Scientist: The target is a DUF1062 domain-containing protein from Actinomycetes.

Target sequence: MLPWVVRRTRLPLLSLRCPGCGSETATTGEGRFRVNANGRLLDVWLLVRCVTCDRTSKLTVHERVPVGSLAAADLDGYRANDPGLVASRLLDPLLARRNRFTLDWTGAWRLHTPPERPDRAWPVQVRVAFDDPVPVRPDRLIAHGLGLGGRPASERKVSLAGRLG

Starting minibinder sequence: MSIYYIVKASSNGKEKLLAKIEVKDKKGKKKLKVEILPNISPDKPGEIINITIYRTDDPEEADKKWEELKK

This is the structural model for those sequences.
């Protein structure tokens, strides 16, 4: 059994329409929150930036929540722009749904495989683990794991059995 | 001379992908010919994918395994 591990190498970009220029791509950049604690209520936004025109937009993380409802460590993390907290919020499917964006994982992940052994017995069994919820295409995963990771120079076909699916 | 891989991937007992990959070594460059049935991502974060990879240099053996696994 060979372990293959998919790991994130950086934060994904966001597919999010820029209201200023109509570009569809944003980034969390350096990873910053905006925190507003007005009395006993808390607002927290995650800042994102259009990759084309550099306009800043805000993703709603918390809206008018009681300050006491958060652990003190979380509030400190927001104020300090904790990188782990930035990552966990960006990758949370509920945040994406609330703020109507999707993630663009192009160039943001890598496959880790054990060293190749020339005496390897075939067939081999592989178990793929995901350290992050990266939506990777299985054909790319397999090509990468077999060391075939260039663009194919030849045609690609769907078999007759695939037509039934 | 070609090397053939037949690859079967599954998740939670459900077949997700079957692929036949021909790798042809031609003047120091590798060419790929790929035939793939449905290409899908894991359904859930952290979902384990299991892959079985067959390898052969015999095109008849590759075709036989491909047809066997399509059933």
């Amino acid at each position: 059994m060979l372990p293959w591990v998919v790991r994130r190498t950086r934060l994904p970009l966001l597919s999010l329409r820029c209201p200023g220029c109509g570009s569809e791509t944003a980034t969390t950049g350096e990873g910053r929150f905006r925190v507003n604690a007005n009395g006993r209520l808390l607002d927290v936004w995650l800042l994102v930036r259009c990759v084309t025109c550099d306009r800043t937009s805000k993703l709603t993380v918390h809206e008018r929540v009681p300050v006491g409802s958060l652990a003190a460590a979380d509030l400190d993390g927001y104020r300090a722009n904790d990188p782990g907290l930035v990552a966990s919020r960006l990758l949370d499917p509920l945040l994406a749904r609330r703020n109507r964006f999707t993630l663009d994982w192009t160039g943001a992940w890598r496959l880790h495989t054990p060293p190749e052994r020339p005496d390897r017995a075939w067939p081999v069994q592989v178990r793929v683990a995901f350290d992050d919820p990266v939506p990777v295409r299985p054909d790319r995963l397999i090509a990468h794991g077999l060391g075939l990771g260039g663009r194919p120079a030849s045609e690609r076909k769907v078999s007759l059995a695939g037509r039934l699916g | 001379m070609s090397i053939y891989y037949i690859v079967k991937a599954s998740s939670n007992g459900k077949e997700k992908l079957l692929a036949k990959i021909e790798v042809k070594d031609k003047k120091g460059k590798k060419k790929l010919k790929v035939e793939i049935l449905p290409n899908i991502s894991p359904d859930k974060p952290g979902e384990i994918i299991n892959i079985t990879i067959y390898r052969t240099d015999d095109p008849e053996e590759a075709d036989k395994k491909w047809e066997e696994l399509k059933k």

Colleague: Every structure and outcome here is a computed prediction, with no binding measurement behind it.

Scientist: I'm curious whether L17I leaves the target bound more firmly than the starting design does.

Colleague: No, it is predicted to hold just as firmly. Binder Leu17, on the second strand, rests against target Pro138, and isoleucine does likewise. Moving the branch closer to the backbone keeps the side chain's size and greasiness, which may be all the proline ring needs. The starting design remains the incumbent.

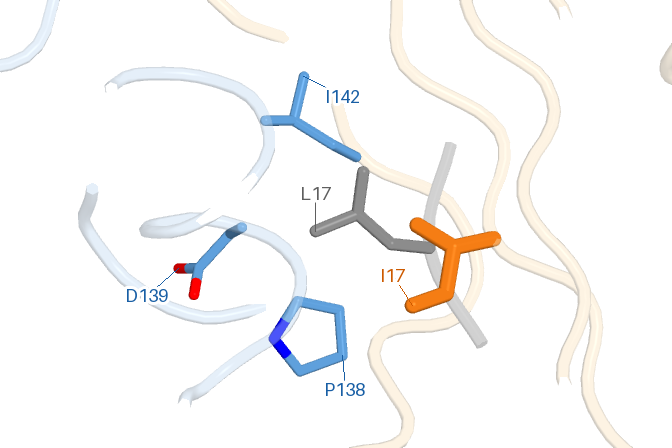
Binder replacement L17I with target Pro138, Asp139 and Ile142, the old side chain in gray, the new in orange and target residues in blue. Here and below, any dashes link polar atoms that lie close in one sampled model; only those that persist from model to model count as bonds in the text.

Scientist: Up, down or flat: how does I51M affect binding?

Colleague: Flat in the prediction, so the incumbent stays. Binder Ile51, on the fourth strand, makes a backbone hydrogen bond with target Val126 and leans on target Val128. Methionine keeps the bond but nestles against target Trp4, Val126 and Ile142, while binder Ile53 gains contact with target Val126. The flexible chain seems to exchange one adequate hydrophobic fit for another.

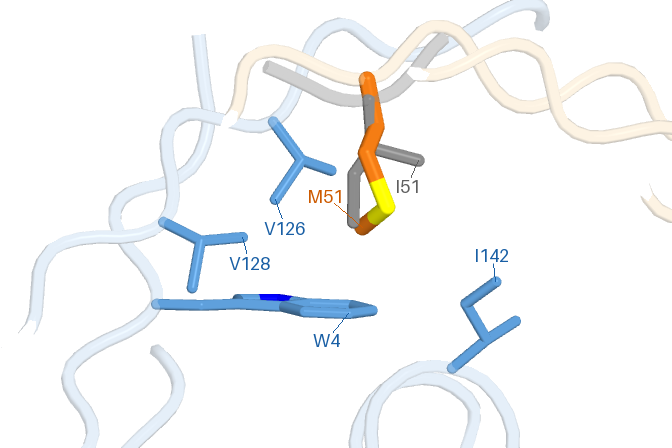
Binder replacement I51M with target Trp4, Val126, Val128 and Ile142.

Scientist: Does the binder bind better with I40F?

Colleague: No, predicted binding is about the same, and the replacement is dropped. On the third strand, binder Ile40 only grazes target Pro138, whereas the larger phenylalanine sits against it. Aromatic rings often suit proline, but the binder also shifts and its Val34 loses a backbone hydrogen bond to target Lys157, perhaps offsetting any gain.

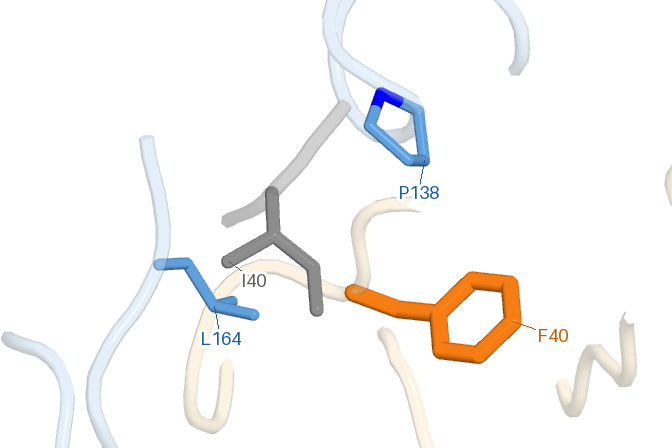
Binder replacement I40F with target Pro138 and Leu164.

Scientist: Suppose K33V is introduced. What happens to binding?

Colleague: Little change is expected, so the incumbent stands. Binder Lys33, also on the third strand, puts a positive charge near target Lys157. Valine removes that charge and makes a nonpolar contact with the target lysine. That sounds helpful, but the original repulsion may be mild, since flexible lysines can bend apart.

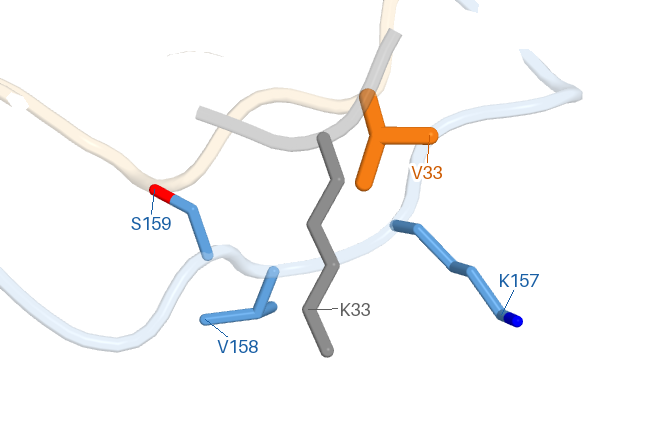
Binder replacement K33V with target Lys157, Val158 and Ser159, the old binder overlaid on the new pose.

Scientist: Describe how the I49R mutant binds compared with the incumbent.

Colleague: It is modelled as binding much like the incumbent, which stays. Arginine keeps this fourth-strand position's backbone hydrogen bond to target Val128 but gives up isoleucine's hydrophobic contact with target Phe130. The binder moves, losing some contacts and gaining others, including its Pro45 against target Pro135, which may compensate.

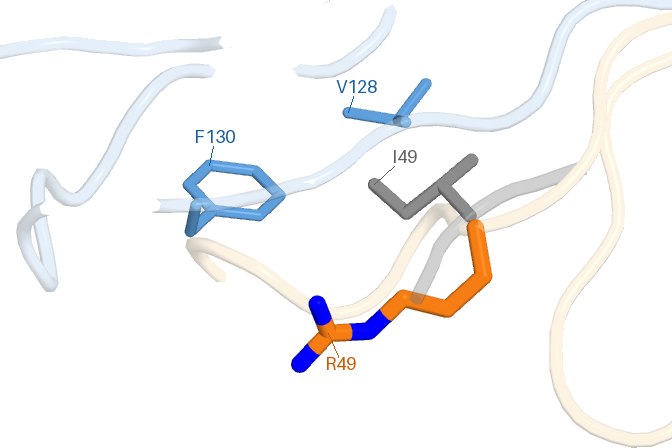
Binder replacement I49R with target Val128 and Phe130.

Scientist: Does E35W leave the target more firmly bound?

Colleague: No, the computed hold is just as firm, and the mutant is set aside. Binder Glu35, on the third strand, lies against target Lys157 and Ser159, while tryptophan finds no lasting partner despite its bulk. Elsewhere, binder Leu18 takes over from Leu17 against target Pro138. The glutamate's contacts appear replaceable.

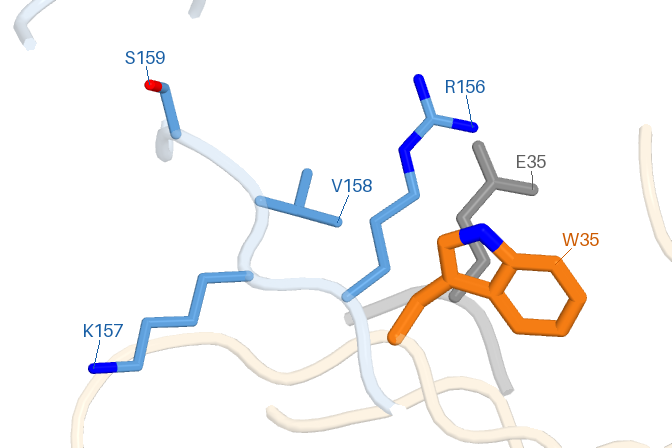
Binder replacement E35W with target Arg156, Lys157, Val158 and Ser159.

Scientist: Is binding up, down or flat with V23T?

Colleague: Flat, as predicted, leaving the incumbent in place. Binder Val23, on the second strand, brushes target Leu148, as does the similarly shaped threonine. So light a contact probably makes a hydroxyl easy to tolerate. The binder repositions and its Val34 loses the bond to target Lys157, without evident cost.

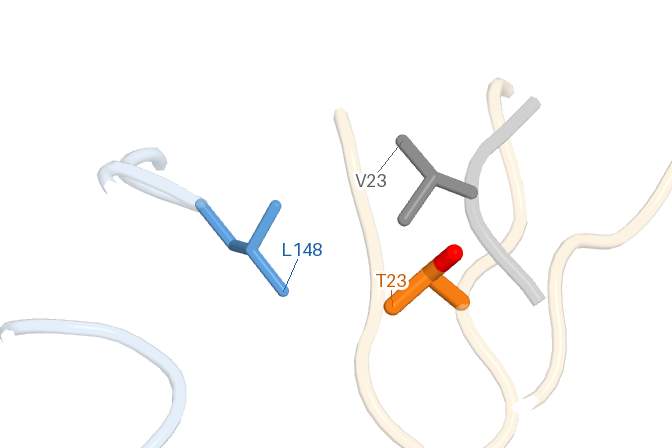
Binder replacement V23T with target Leu148.

Scientist: Is the target bound better with E35M?

Colleague: No, about the same by prediction, so binder Glu35 stays. Uncharged methionine gives up the contacts with target Lys157 and Ser159 and merely skims target Val158. The binder shifts, again losing the backbone bond at its Val34. As with tryptophan, the result suggests that the negative charge here contributes little.

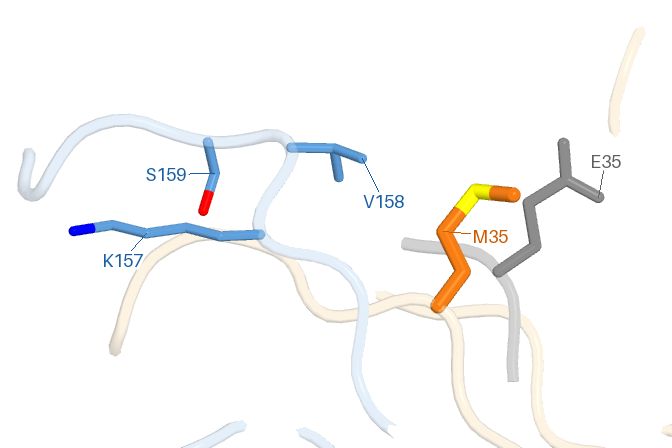
Binder replacement E35M with target Lys157, Val158 and Ser159.

Scientist: Suppose the binder carries V7T. What happens?

Colleague: Predicted binding hardly changes, and the incumbent remains. Binder Val7, on the first strand, sits against target Ile142, and threonine preserves that contact, though binder Val34 loses its bond to target Lys157. Both side chains are small and branch near the backbone, so shape may matter more here than a little polarity.

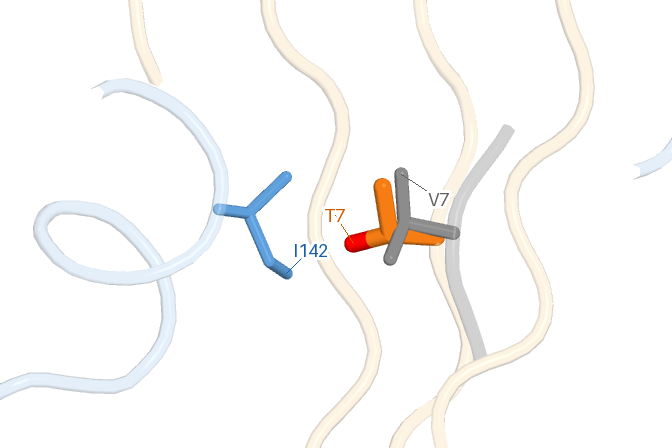
Binder replacement V7T with target Ile142.

Scientist: How does the P38Y mutant compare with the incumbent?

Colleague: It is predicted to bind more tightly and becomes the new incumbent. Binder Pro38 has no stable target contact, and tyrosine only grazes target Pro138, so direct contact explains little. Elsewhere, binder Leu18 and Ala19 replace Leu17 against target Pro138, binder Lys16 reaches target Leu164, and binder Val34 loses its backbone bond. Proline lacks a backbone amide hydrogen and fits strands poorly, so removing it from the third strand may help the sheet settle.

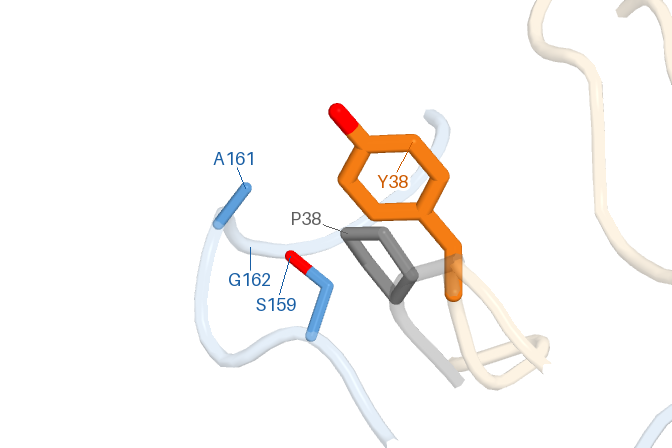
Binder replacement P38Y with target Ser159, Ala161 and Gly162, the old binder overlaid on the new pose.

Scientist: I'm curious whether adding P42W to that design gives a firmer hold.

Colleague: No, the predicted hold is less firm, so only P38Y carries forward. Binder Pro42 sits in a loop against target Phe130, Pro133 and Val134. Tryptophan keeps target Phe130 but otherwise meets Pro138, Leu141 and Ile142. The binder moves, and its Lys16, Leu18 and Ala19 lose their recently gained contacts, though others form. The bulky ring may displace the binder, or the loop may need proline's stiffness.

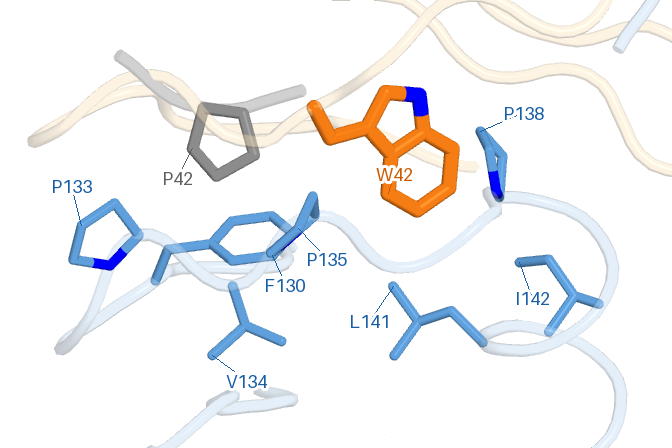
Binder replacement P42W with target Phe130, Pro133, Val134, Pro138, Leu141 and Ile142.

Scientist: Up, down or flat for S11L?

Colleague: Flat in the modelling, so it is not kept. Binder Ser11, on the first strand, rests against target Leu164, while leucine only brushes target Leu164 and Gly165. These residues end the target chain and may be too mobile to reward a larger hydrophobic group.

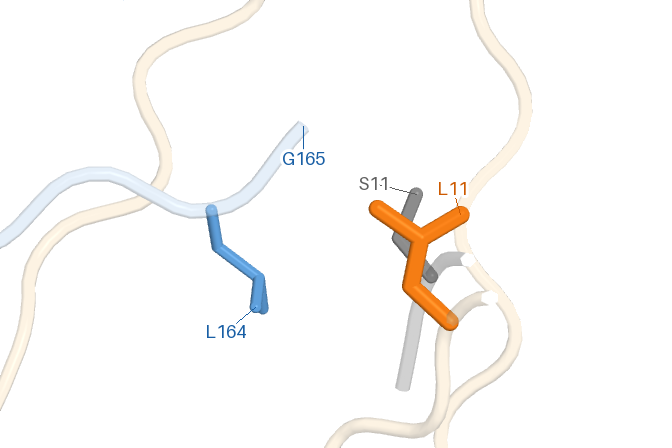
Binder replacement S11L with target Leu164 and Gly165.

Scientist: Does E47D make the binder bind better?

Colleague: No, it is expected to bind about the same, and the incumbent stands. Binder Glu47, in a loop, makes a backbone hydrogen bond with target Phe130, and aspartate retains it. Shortening the side chain probably matters little because the charge is unchanged and the bond uses main-chain atoms.

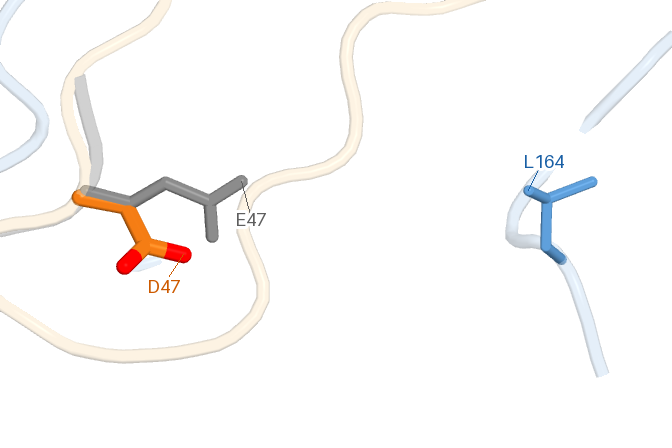
Binder replacement E47D with target Leu164.

Scientist: What happens to binding if I36M is introduced?

Colleague: Very little, according to the prediction, so isoleucine stays. In the incumbent, binder Ile36 on the third strand lies against target Pro138 and Asp139, whereas methionine meets target Arg137 and Pro138. Either hydrophobic chain covers the proline, which may make the exchange an even one.

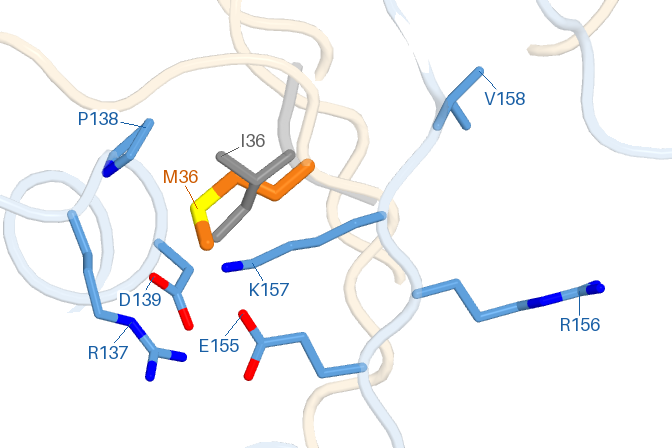
Binder replacement I36M with target Arg137, Pro138, Asp139 and Glu155 through Val158.

Scientist: Describe the E35R mutant's binding next to the incumbent's.

Colleague: Its computed binding matches that of the incumbent, which is retained. In this design binder Glu35 has no persistent target contact, and arginine finds none either. Even reversing the charge goes unnoticed, presumably because neither side chain engages the target.

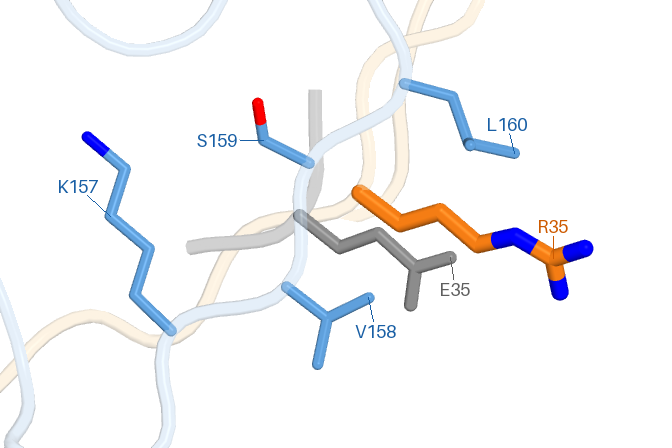
Binder replacement E35R with target Lys157, Val158, Ser159 and Leu160.

Scientist: I wonder whether K31Y holds the target more firmly than the incumbent does.

Colleague: Yes, more firmly in the prediction, and it joins P38Y in the incumbent. Binder Lys31, on the third strand, skims target Arg151, while tyrosine has no lasting target contact. The binder resettles with its Leu17 against target Pro138 and Ile142 and its Ile21 against target Leu148. Meanwhile binder Tyr5 leaves target Trp122 and Leu148, and binder Lys16 leaves target Leu164. The benefit looks indirect, perhaps arising from how tyrosine supports the strand.

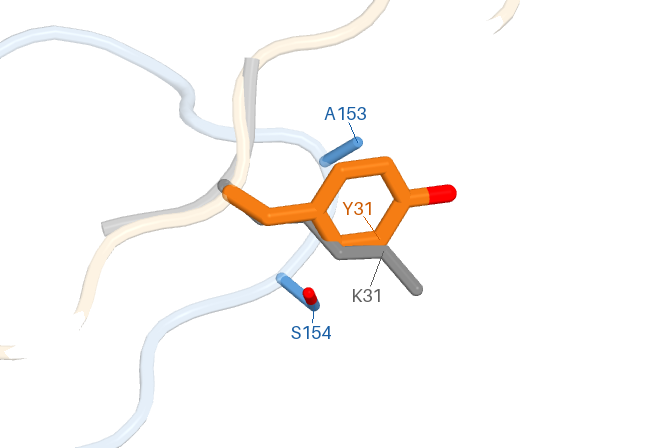
Binder replacement K31Y with target Ala153 and Ser154, the old binder overlaid on the new pose.

Scientist: Does Y31T send binding up, down or leave it flat?

Colleague: Predicted binding goes down, so binder Tyr31 stays. Threonine lightly touches target Arg151, as lysine does, and the binder shifts. Its Leu17 and Ile21 lose the contacts just gained, while its Tyr5 returns to target Trp122 and Leu148. Threonine is also uncharged and suits strands, so tyrosine's advantage probably involves its large ring, though the contacts do not show how.

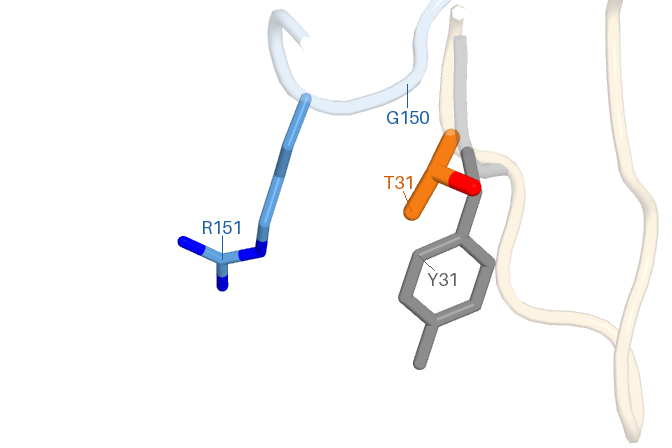
Binder replacement Y31T with target Gly150 and Arg151, the old binder overlaid on the new pose.

Scientist: Which design is best overall?

Colleague: The one carrying P38Y and K31Y, which is predicted to bind better than the start and has a confidently modelled interface.

Final sequence: MSIYYIVKASSNGKEKLLAKIEVKDKKGKKYLKVEILYNISPDKPGEIINITIYRTDDPEEADKKWEELKK

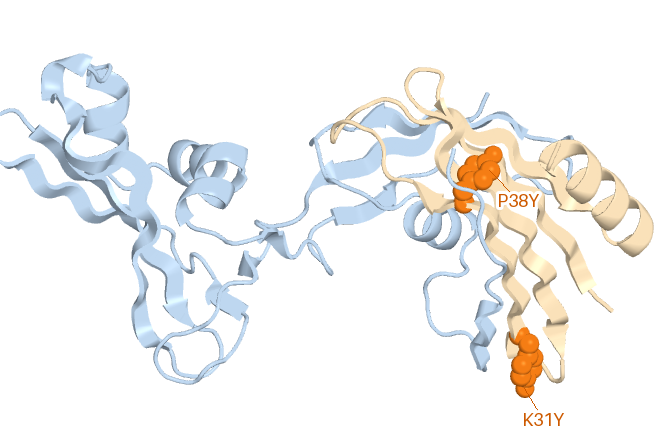
The whole final complex, with the target pale blue, the binder pale orange and the side chains from P38Y and K31Y as orange spheres.

Scientist: What does this target want from a binder?

Colleague: The predictions favor strand pairing backed by hydrophobic side chains. Binder Ile49, Ile51 and Ile53 make backbone hydrogen bonds with target Val128, Val126 and Val124, and between them cover target Trp4, Trp122, Phe130, Ile142 and Leu146. The pairing survives methionine at binder position 51 or arginine at 49, with no predicted gain.

Nonpolar surfaces extend the interface: binder Tyr5, Val7 and Leu17 meet the target's helical face at Leu146, Ile142 and Pro138, and binder Ile21, Val23 and Leu32 gather around target Leu148. Polar binder residues Asn39 and Thr52 add hydrogen bonds to target Asp139 and Gln125.

The predictions also favor tyrosine at binder positions 31 and 38, apparently for how the binder sits rather than for direct contact. They disfavor tryptophan in place of binder Pro42 and threonine in place of Tyr31, and give no reward for added bulk or reversed charge at binder position 35.